# Designing a minibinder against a YCII-related protein

The target, a YCII-related domain-containing protein from Bacillales: METREFLYQIKPIRSDFMENQSQEEKNALEAHFFYLQNLLQEDKLVLAGPCLDASFGVVILQNVDNEEANRIMVNDPAIVNEIMTGELFPFRISLLKK

The starting design, a helical minibinder of 94 residues: SPEELRRRYDEVFERIRRAESEEELRELRREARELLRRLRSEAVERALREAGGDEELAAERVVEIAAEYGLPKESYRGLARRARRRIRAARAAQ

Backbone model:
């Protein structure tokens, strides 16, 4: 399978997510963070981070094919625990500093 | 049934590999999430049956069962908490 870059965008399911996080939501975000750290160690993550107003977060993947990129997003703890929704796009890194 | 759920889950990703439209991909992703959720539920139910009301044993067993079902490691702490809560809720209802 050919590998390429993908972007997935995650959005909170609740509009007041930043103000009123439950313990369950906090636990899922912690798991999400460790999940992304593992992807970084496997050389599958380029960057990830939230918009500071919590409107959405971005995850940019590399070195994966379409099936693996979908598997990665479906298994993301934020999505698995239904605290966020996700959408996945084929992506091309056209410019990257370094 | 867990074996069947796991087989169906893996088959969804074979379909994702061949999918030609974004609409089809969205449906397949939804199906994968549902099957994963059912697998988690099956792991908890099995752990409760095996633990016989023992809260800590249920928490240990659900992690072992989740590993057997191929569930991601990042879910293990949440599953253990869920198993404990289920036993506590059952005791409180008596």

The site is mostly helical. One target stretch runs from Glu67 through Asn70, Arg71, Val74 and Asn75 to Ile79 and Val80, and it meets the binder's first two helices. Another carries Asn27, Tyr35 and Asn38 and meets the binder's fourth helix. All structures here are computed rather than measured, so every effect on binding is a prediction.

## The fourth helix and the target's rim

Does tyrosine in place of the binder's Arg81 weaken or strengthen binding? Neither; predicted binding holds steady. The arginine lies against the target's Asn27, while the tyrosine rests on Gln23 and Glu24. One contact with polar surface seems about as good as another here, and the starting design stays.

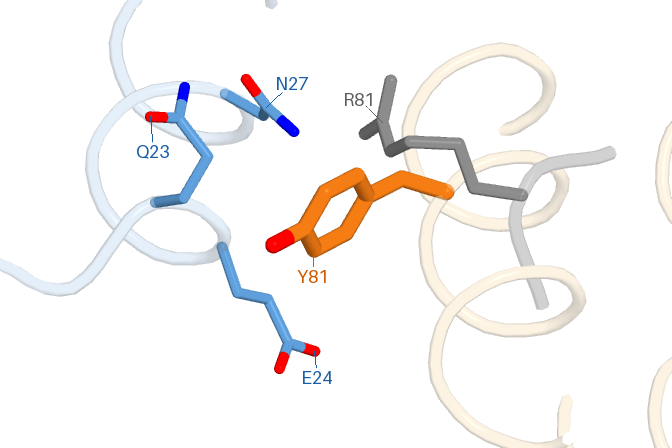
Tyrosine in place of binder Arg81 near target Gln23, Glu24 and Asn27, with the old side chain gray, the new one orange and the target blue. Here and below, any dashes link polar atoms that lie close in one sampled model; the text follows the consensus of the predictions, so the two can differ.

What should we expect from asparagine in place of the binder's Arg77? Probably unchanged binding. The arginine only grazes the target's Glu30, and the shorter asparagine keeps no hold on the target, so there is apparently little to lose. The mutation is not kept.

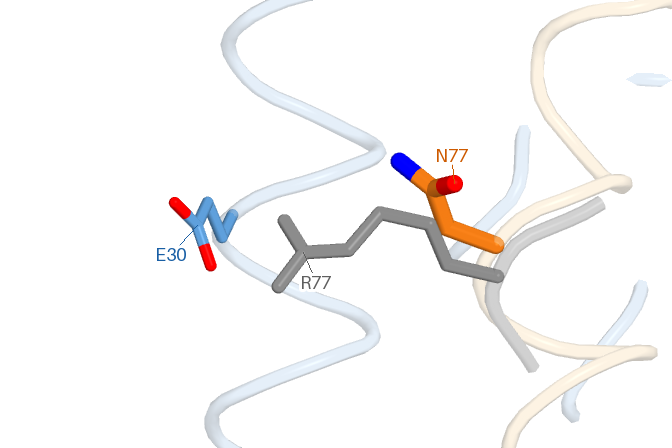
Asparagine in place of binder Arg77, with target Glu30.

## Around the target's Val74 to Val80

Is a binder with phenylalanine in place of Tyr9 and tyrosine in place of Arg33 worse than the best design so far? Yes, it is predicted to be worse, and its placement on the target becomes uncertain. Phenylalanine lacks the hydroxyl that lets Tyr9 hydrogen-bond to the target's Asn75, and a rigid ring replaces the flexible arginine that lay against the target's Ile79. Either could matter, and both are dropped.

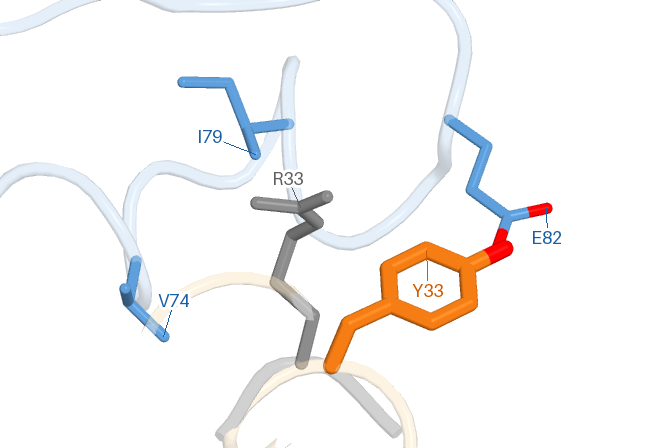
Tyrosine in place of binder Arg33, laid onto the earlier pose, with target Val74, Ile79 and Glu82.

Is binding better with tyrosine in place of the binder's Arg40 and aspartate in place of its Glu74, or not? It is predicted to be worse, with no reliable docked arrangement. Arg40 had rested on the target's Val80, while Glu74 lay against Tyr35 and hydrogen-bonded to Asn38. Aspartate keeps the charge with less reach, but we cannot separate its effect from the tyrosine's. Neither is kept.

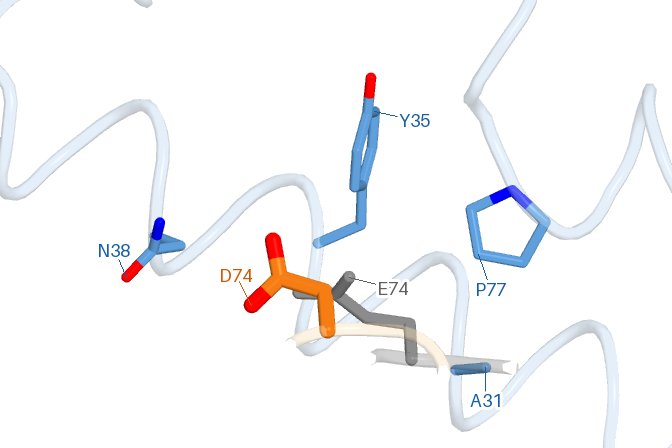
Aspartate in place of binder Glu74, with target Ala31, Tyr35, Asn38 and Pro77.

Do tyrosine in place of the binder's Arg17 and glutamine in place of its Pro72 weaken or strengthen binding? They are predicted to weaken it, leaving the pose in doubt. Arg17 only brushes the target's Met1 and Glu67, and Pro72 only brushes Asn75, so the contacts explain little. Losing a positive charge near Glu67 or loosening the proline's loop might be responsible. The starting design stands.

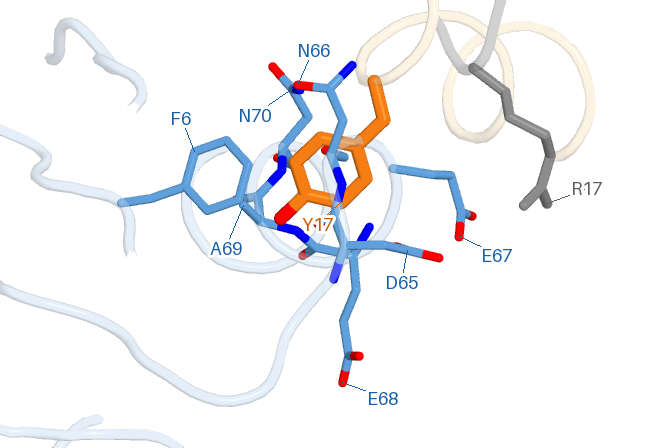
Tyrosine in place of binder Arg17, laid onto the earlier pose, with target Phe6 and Asp65 through Asn70.

What is the expected outcome of methionine in place of the binder's Arg33 and histidine in place of its Ser75? Probably much improved binding. Where the arginine lay against the target's Ile79, methionine settles on Val74, and the binder's Leu36 moves from Val80 to Val74 too. The serine had no lasting contact, but histidine reaches the target's Tyr35 and Pro77 and makes a hydrogen bond involving backbone with Asn81.

A flexible, oily side chain suits an exposed valine, and a polar ring can fill space while hydrogen-bonding. Both are plausible gains, though the credit belongs to the pair. This becomes the best design so far.

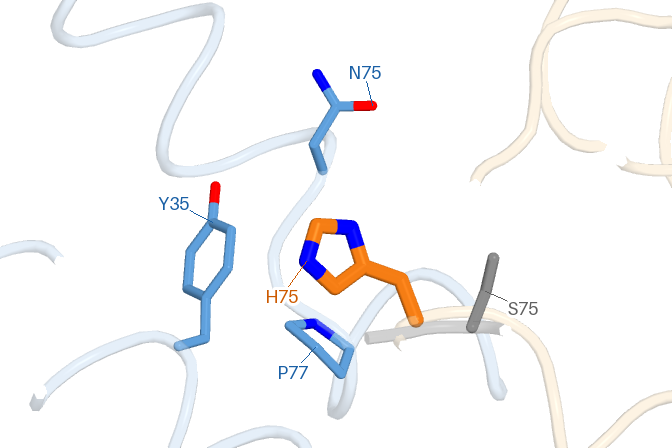
Histidine in place of binder Ser75, with target Tyr35, Asn75 and Pro77.

Is the binder worse with leucine in place of Phe13 and proline in place of Arg85? Yes, far worse in the prediction, and it has no dependable pose. Phe13 had spread across the target's Glu67, Asn70, Arg71 and Val74, a surface that the smaller leucine may cover poorly. Proline cannot form Arg85's salt bridge with the target's Glu24, and it tends to break helices. Both mutations are discarded.

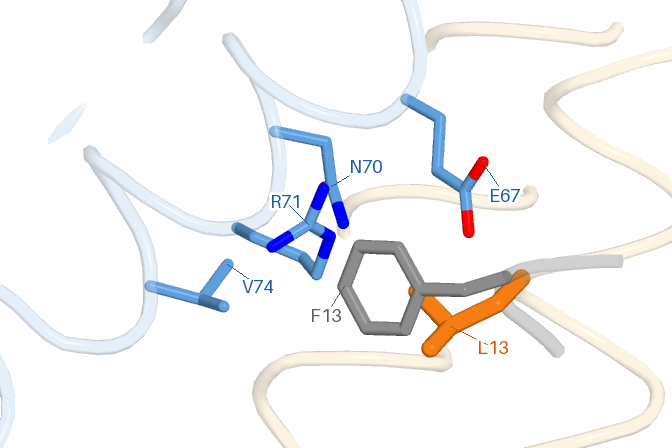
Leucine in place of binder Phe13, with target Glu67, Asn70, Arg71 and Val74.

Is binding better after leucine in place of the binder's Tyr9 and tyrosine in place of its His75? No, it is predicted to be far worse. Leucine gives up the hydrogen bond to the target's Asn75 and finds nothing in exchange. The new tyrosine bonds to that asparagine's backbone and lies against Pro77 and Val80, but lacks the histidine's contacts with Tyr35 and Asn81. This round cannot apportion the loss, and neither mutation stays.

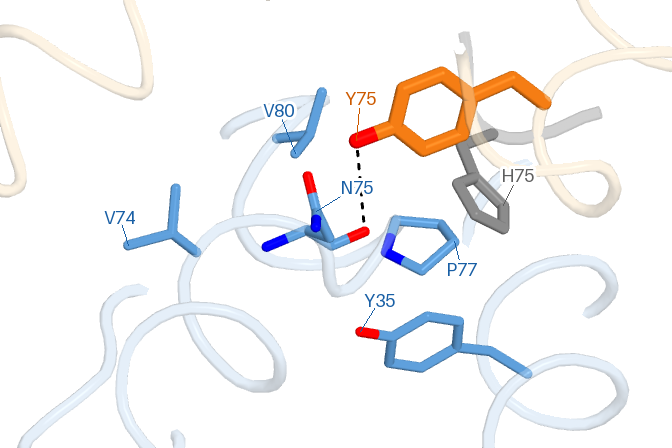
Tyrosine in place of binder His75, with target Tyr35, Val74, Asn75, Pro77 and Val80.

## The first helix and the face around Asn70

Does glycine in place of the binder's Pro2 weaken or strengthen binding? It strengthens predicted binding. Neither residue stays in touch with the target, so the contacts offer no explanation. More freedom at the start of the first helix is one guess. Gly2 joins the best design so far.

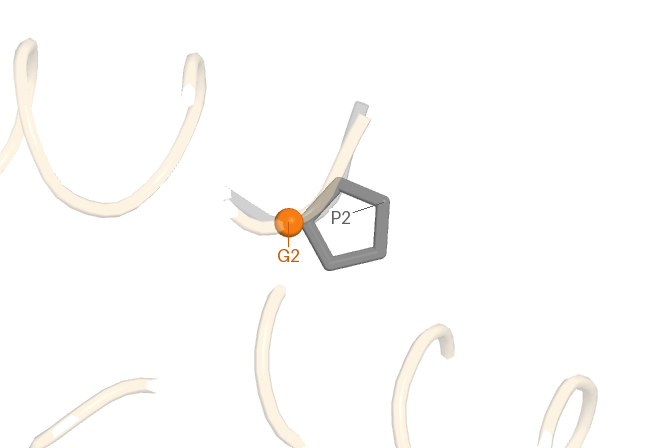
Glycine in place of binder Pro2, with no target residue near enough to draw.

What do we expect of proline in place of the binder's Arg17? Probably greatly diminished binding, and the model no longer settles on a pose. In the best design so far, Arg17 lies against the target's Met1 and Glu67 and forms a salt bridge with that glutamate. Proline removes the charge and lacks the backbone hydrogen a helix needs, so the damage may be to both contact and fold. Arg17 stays.

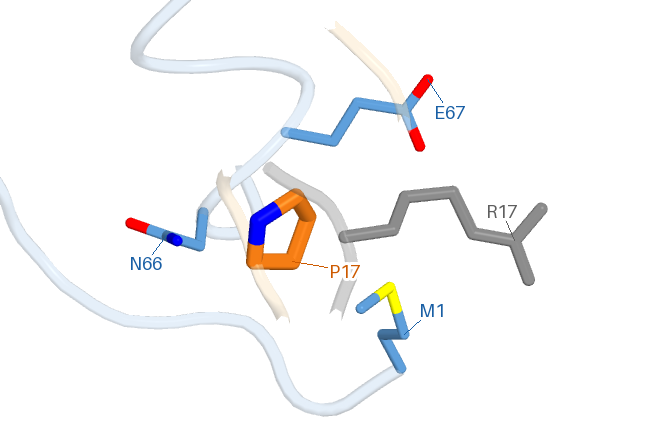
Proline in place of binder Arg17, laid onto the earlier pose, with target Met1, Asn66 and Glu67.

Does leucine in place of Arg29 make a worse binder than the best design so far? Yes, the prediction is worse. Both side chains lie against the target's Asn70 and Leu88, but only arginine hydrogen-bonds to Asn70. The binder also shifts, gaining contacts with the target's Arg4, Phe6 and Asn66, while its Tyr9 loses Asn75 and its Phe13 loses Arg71. Arg29's hydrogen bond may help fix the binder's position, and the arginine is retained.

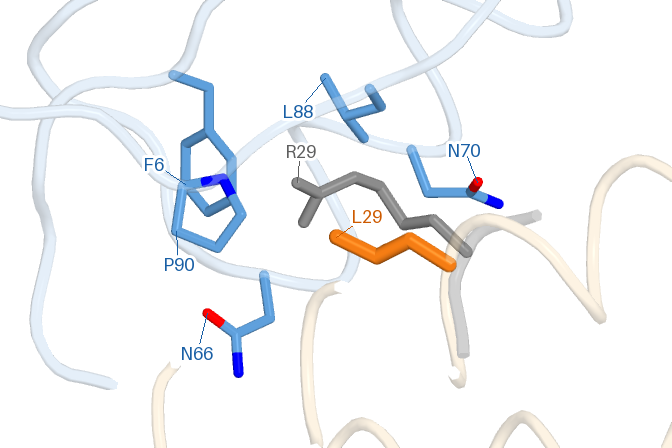
Leucine in place of binder Arg29, the old binder laid onto the new pose, with target Phe6, Asn66, Asn70, Leu88 and Pro90.

Is binding better with tyrosine in place of the binder's Phe13, or not? It is predicted to be far worse, with no trustworthy placement. The phenylalanine sits against the target's Asn70, Arg71 and Val74, and tyrosine adds only a hydroxyl. That group may lack room or a hydrogen-bonding partner. Together with the earlier leucine variant, this suggests a close fit for a plain aromatic ring, and Phe13 stays.

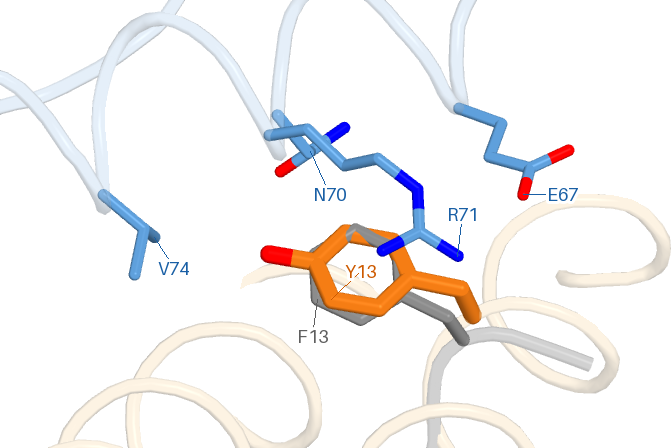
Tyrosine in place of binder Phe13, with target Glu67, Asn70, Arg71 and Val74.

## The second and fourth helices and their surroundings

Do lysine in place of the binder's Arg26 and leucine in place of its Gly78 weaken or strengthen binding? Neither; the prediction is about level. Lysine loses the arginine's salt bridge to the target's Glu87, while leucine reaches Val80 where glycine only skimmed Asn81. The binder's Arg40 leaves Val80 and Asn81 to pair with Glu82, and its Tyr9 loses the hydrogen bond to Asn75. Gains and losses may cancel, and the pair is not adopted.

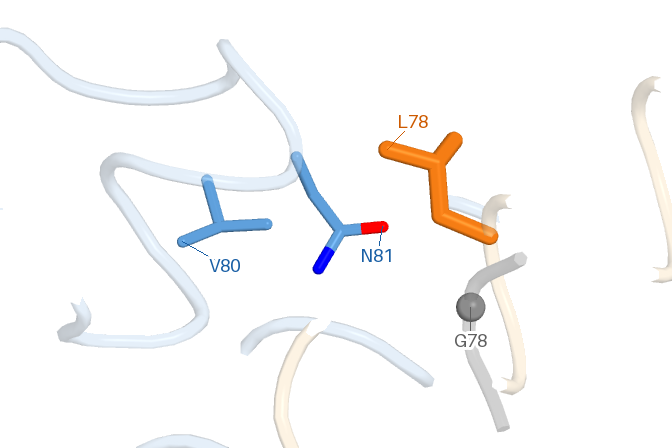
Leucine in place of binder Gly78, with target Val80 and Asn81.

What is the expected outcome of leucine in place of the binder's Ile65 and lysine in place of its Arg77? Probably improved binding. Neither position holds a contact with the target before or after, and the binder's Glu22 even loses touch with the target's Pro90, so the interface does not explain the gain. Leucine generally suits a helix better than isoleucine, which might help the third helix. Both mutations pass into the best design so far.

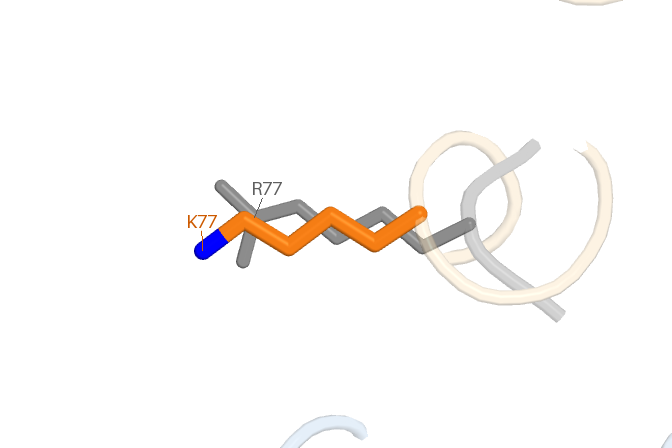
Lysine in place of binder Arg77, with no target residue near enough to draw.

Is the binder worse with tyrosine in place of His75 as the only mutation? Yes, it is predicted to be worse. In this design the histidine hydrogen-bonds to the backbone of the target's Asn75 and lies against Asn75 and Val80. Tyrosine keeps the bond and the Val80 contact but no longer nestles against Asn75, and the binder's Ile16, Arg29 and Arg40 lose contacts with Asn66, Asn70 and Asn81 respectively, although others form. The larger ring may nudge the binder out of its fit, which would also suit the earlier variant carrying this tyrosine. His75 stays.

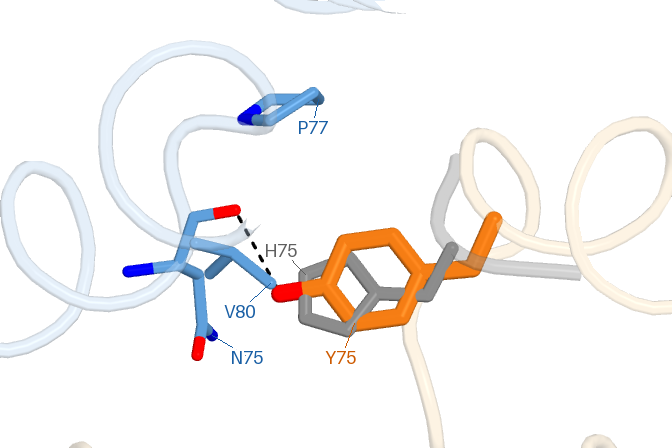
Tyrosine in place of binder His75, with target Asn75, Pro77 and Val80.

Is binding better after leucine in place of the binder's Arg40? No, the computed result is worse. Arginine lies along the target's Val80 and hydrogen-bonds to Asn81, whereas leucine hardly reaches Val80. The binder's Arg37 also trades its salt bridge with Glu82 for a bond to the backbone of Ile79. Since the earlier variant with tyrosine here also fared worse, this position seems to favor a long, flexible chain with a polar tip. Arg40 is retained.

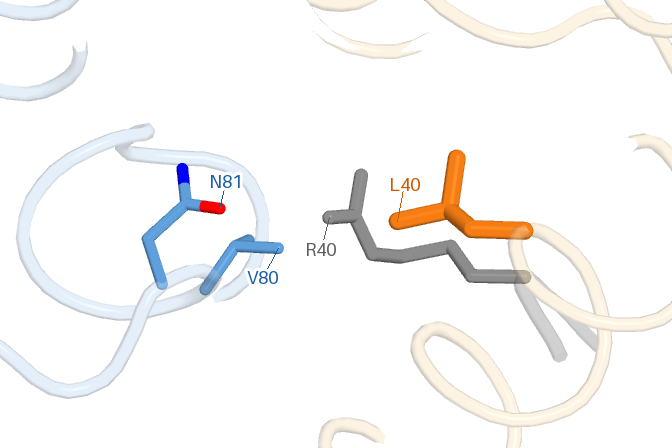
Leucine in place of binder Arg40, with target Val80 and Asn81.

Do aspartate in place of the binder's Glu14 and alanine in place of its Glu74 weaken or strengthen binding? Neither; predicted binding is steady. Aspartate withdraws a negative charge from beside the target's Glu67. Alanine gives up the hydrogen bond to Asn38 but lies against Phe34 and Tyr35, and the binder's Pro72 now meets Tyr35 too. The Asn38 bond therefore looks replaceable, at least in this combination. The best design so far is unchanged.

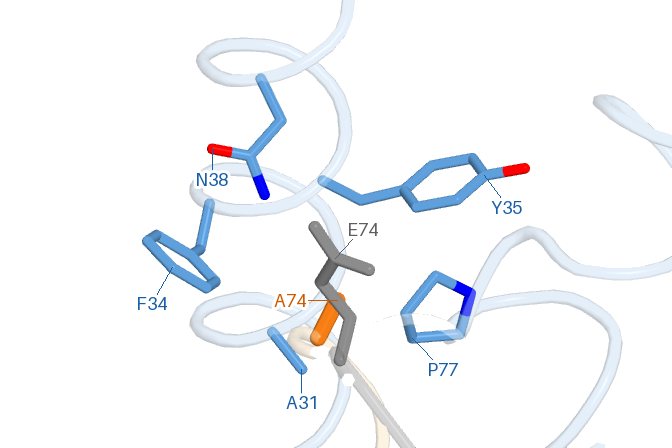
Alanine in place of binder Glu74, with target Ala31, Phe34, Tyr35, Asn38 and Pro77.

What should we expect from alanine in place of the binder's Arg29 and isoleucine in place of its Pro72? Probably much diminished binding. Alanine loses the hydrogen bond to the target's Asn70 and only skims the surface, while isoleucine touches Asn75 as proline did. Along the binder's first helix, Tyr9 loses Asn75, Asp10 its salt bridge with Arg71, and Phe13 its contact with Val74. This echoes the loss with leucine at position 29, though the loop mutation may contribute. Neither is kept.

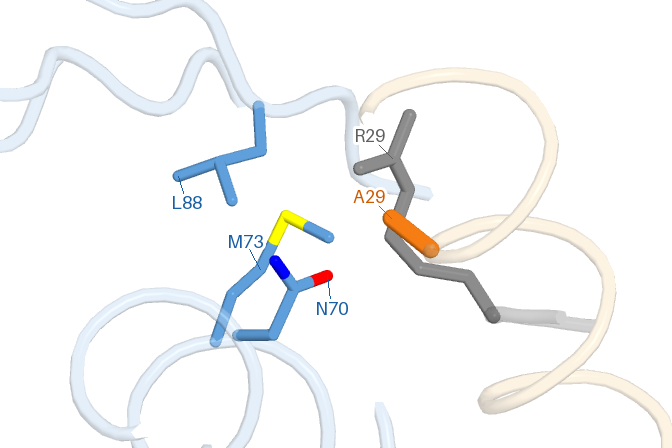
Alanine in place of binder Arg29, with target Asn70, Met73 and Leu88.

## The whole interface

The best design overall has this sequence: SGEELRRRYDEVFERIRRAESEEELRELRREAMELLRRLRSEAVERALREAGGDEELAAERVVELAAEYGLPKEHYKGLARRARRRIRAARAAQ

It differs from the start by Gly2, Met33, Leu65, His75 and Lys77. Its predicted binding is far better, and its interface is modeled with confidence.

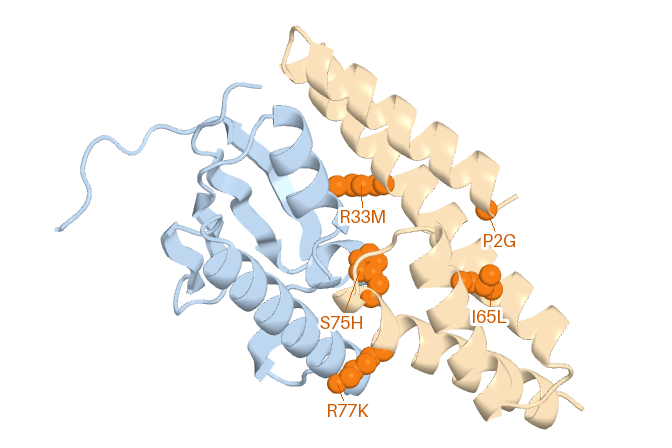
The final complex, target pale blue and binder pale orange, with side chains that differ from the start as orange spheres.

What does this target want from a binder? The predictions favor a plain aromatic ring at binder position 13, against the target's Asn70, Arg71 and Val74, with nonpolar Met33 and Leu36 also covering Val74. They favor a compact polar ring, histidine, at binder position 75, beside the target's Asn75 and Val80, though its gain came jointly with Met33. Around this center they favor long arginines: Arg17 toward the target's Glu67, Arg29 toward Asn70, and Arg40 along Val80. The binder's Tyr9 is a reasonable residue to keep, but it was never changed alone.

Binder positions 74 and 81 look more forgiving, and mutations away from the interface can help for reasons the contacts do not show. The predictions argue against tyrosine at binder positions 13 and 75, against shorter nonpolar side chains at 29 and 40, and against proline within the helices that meet the target.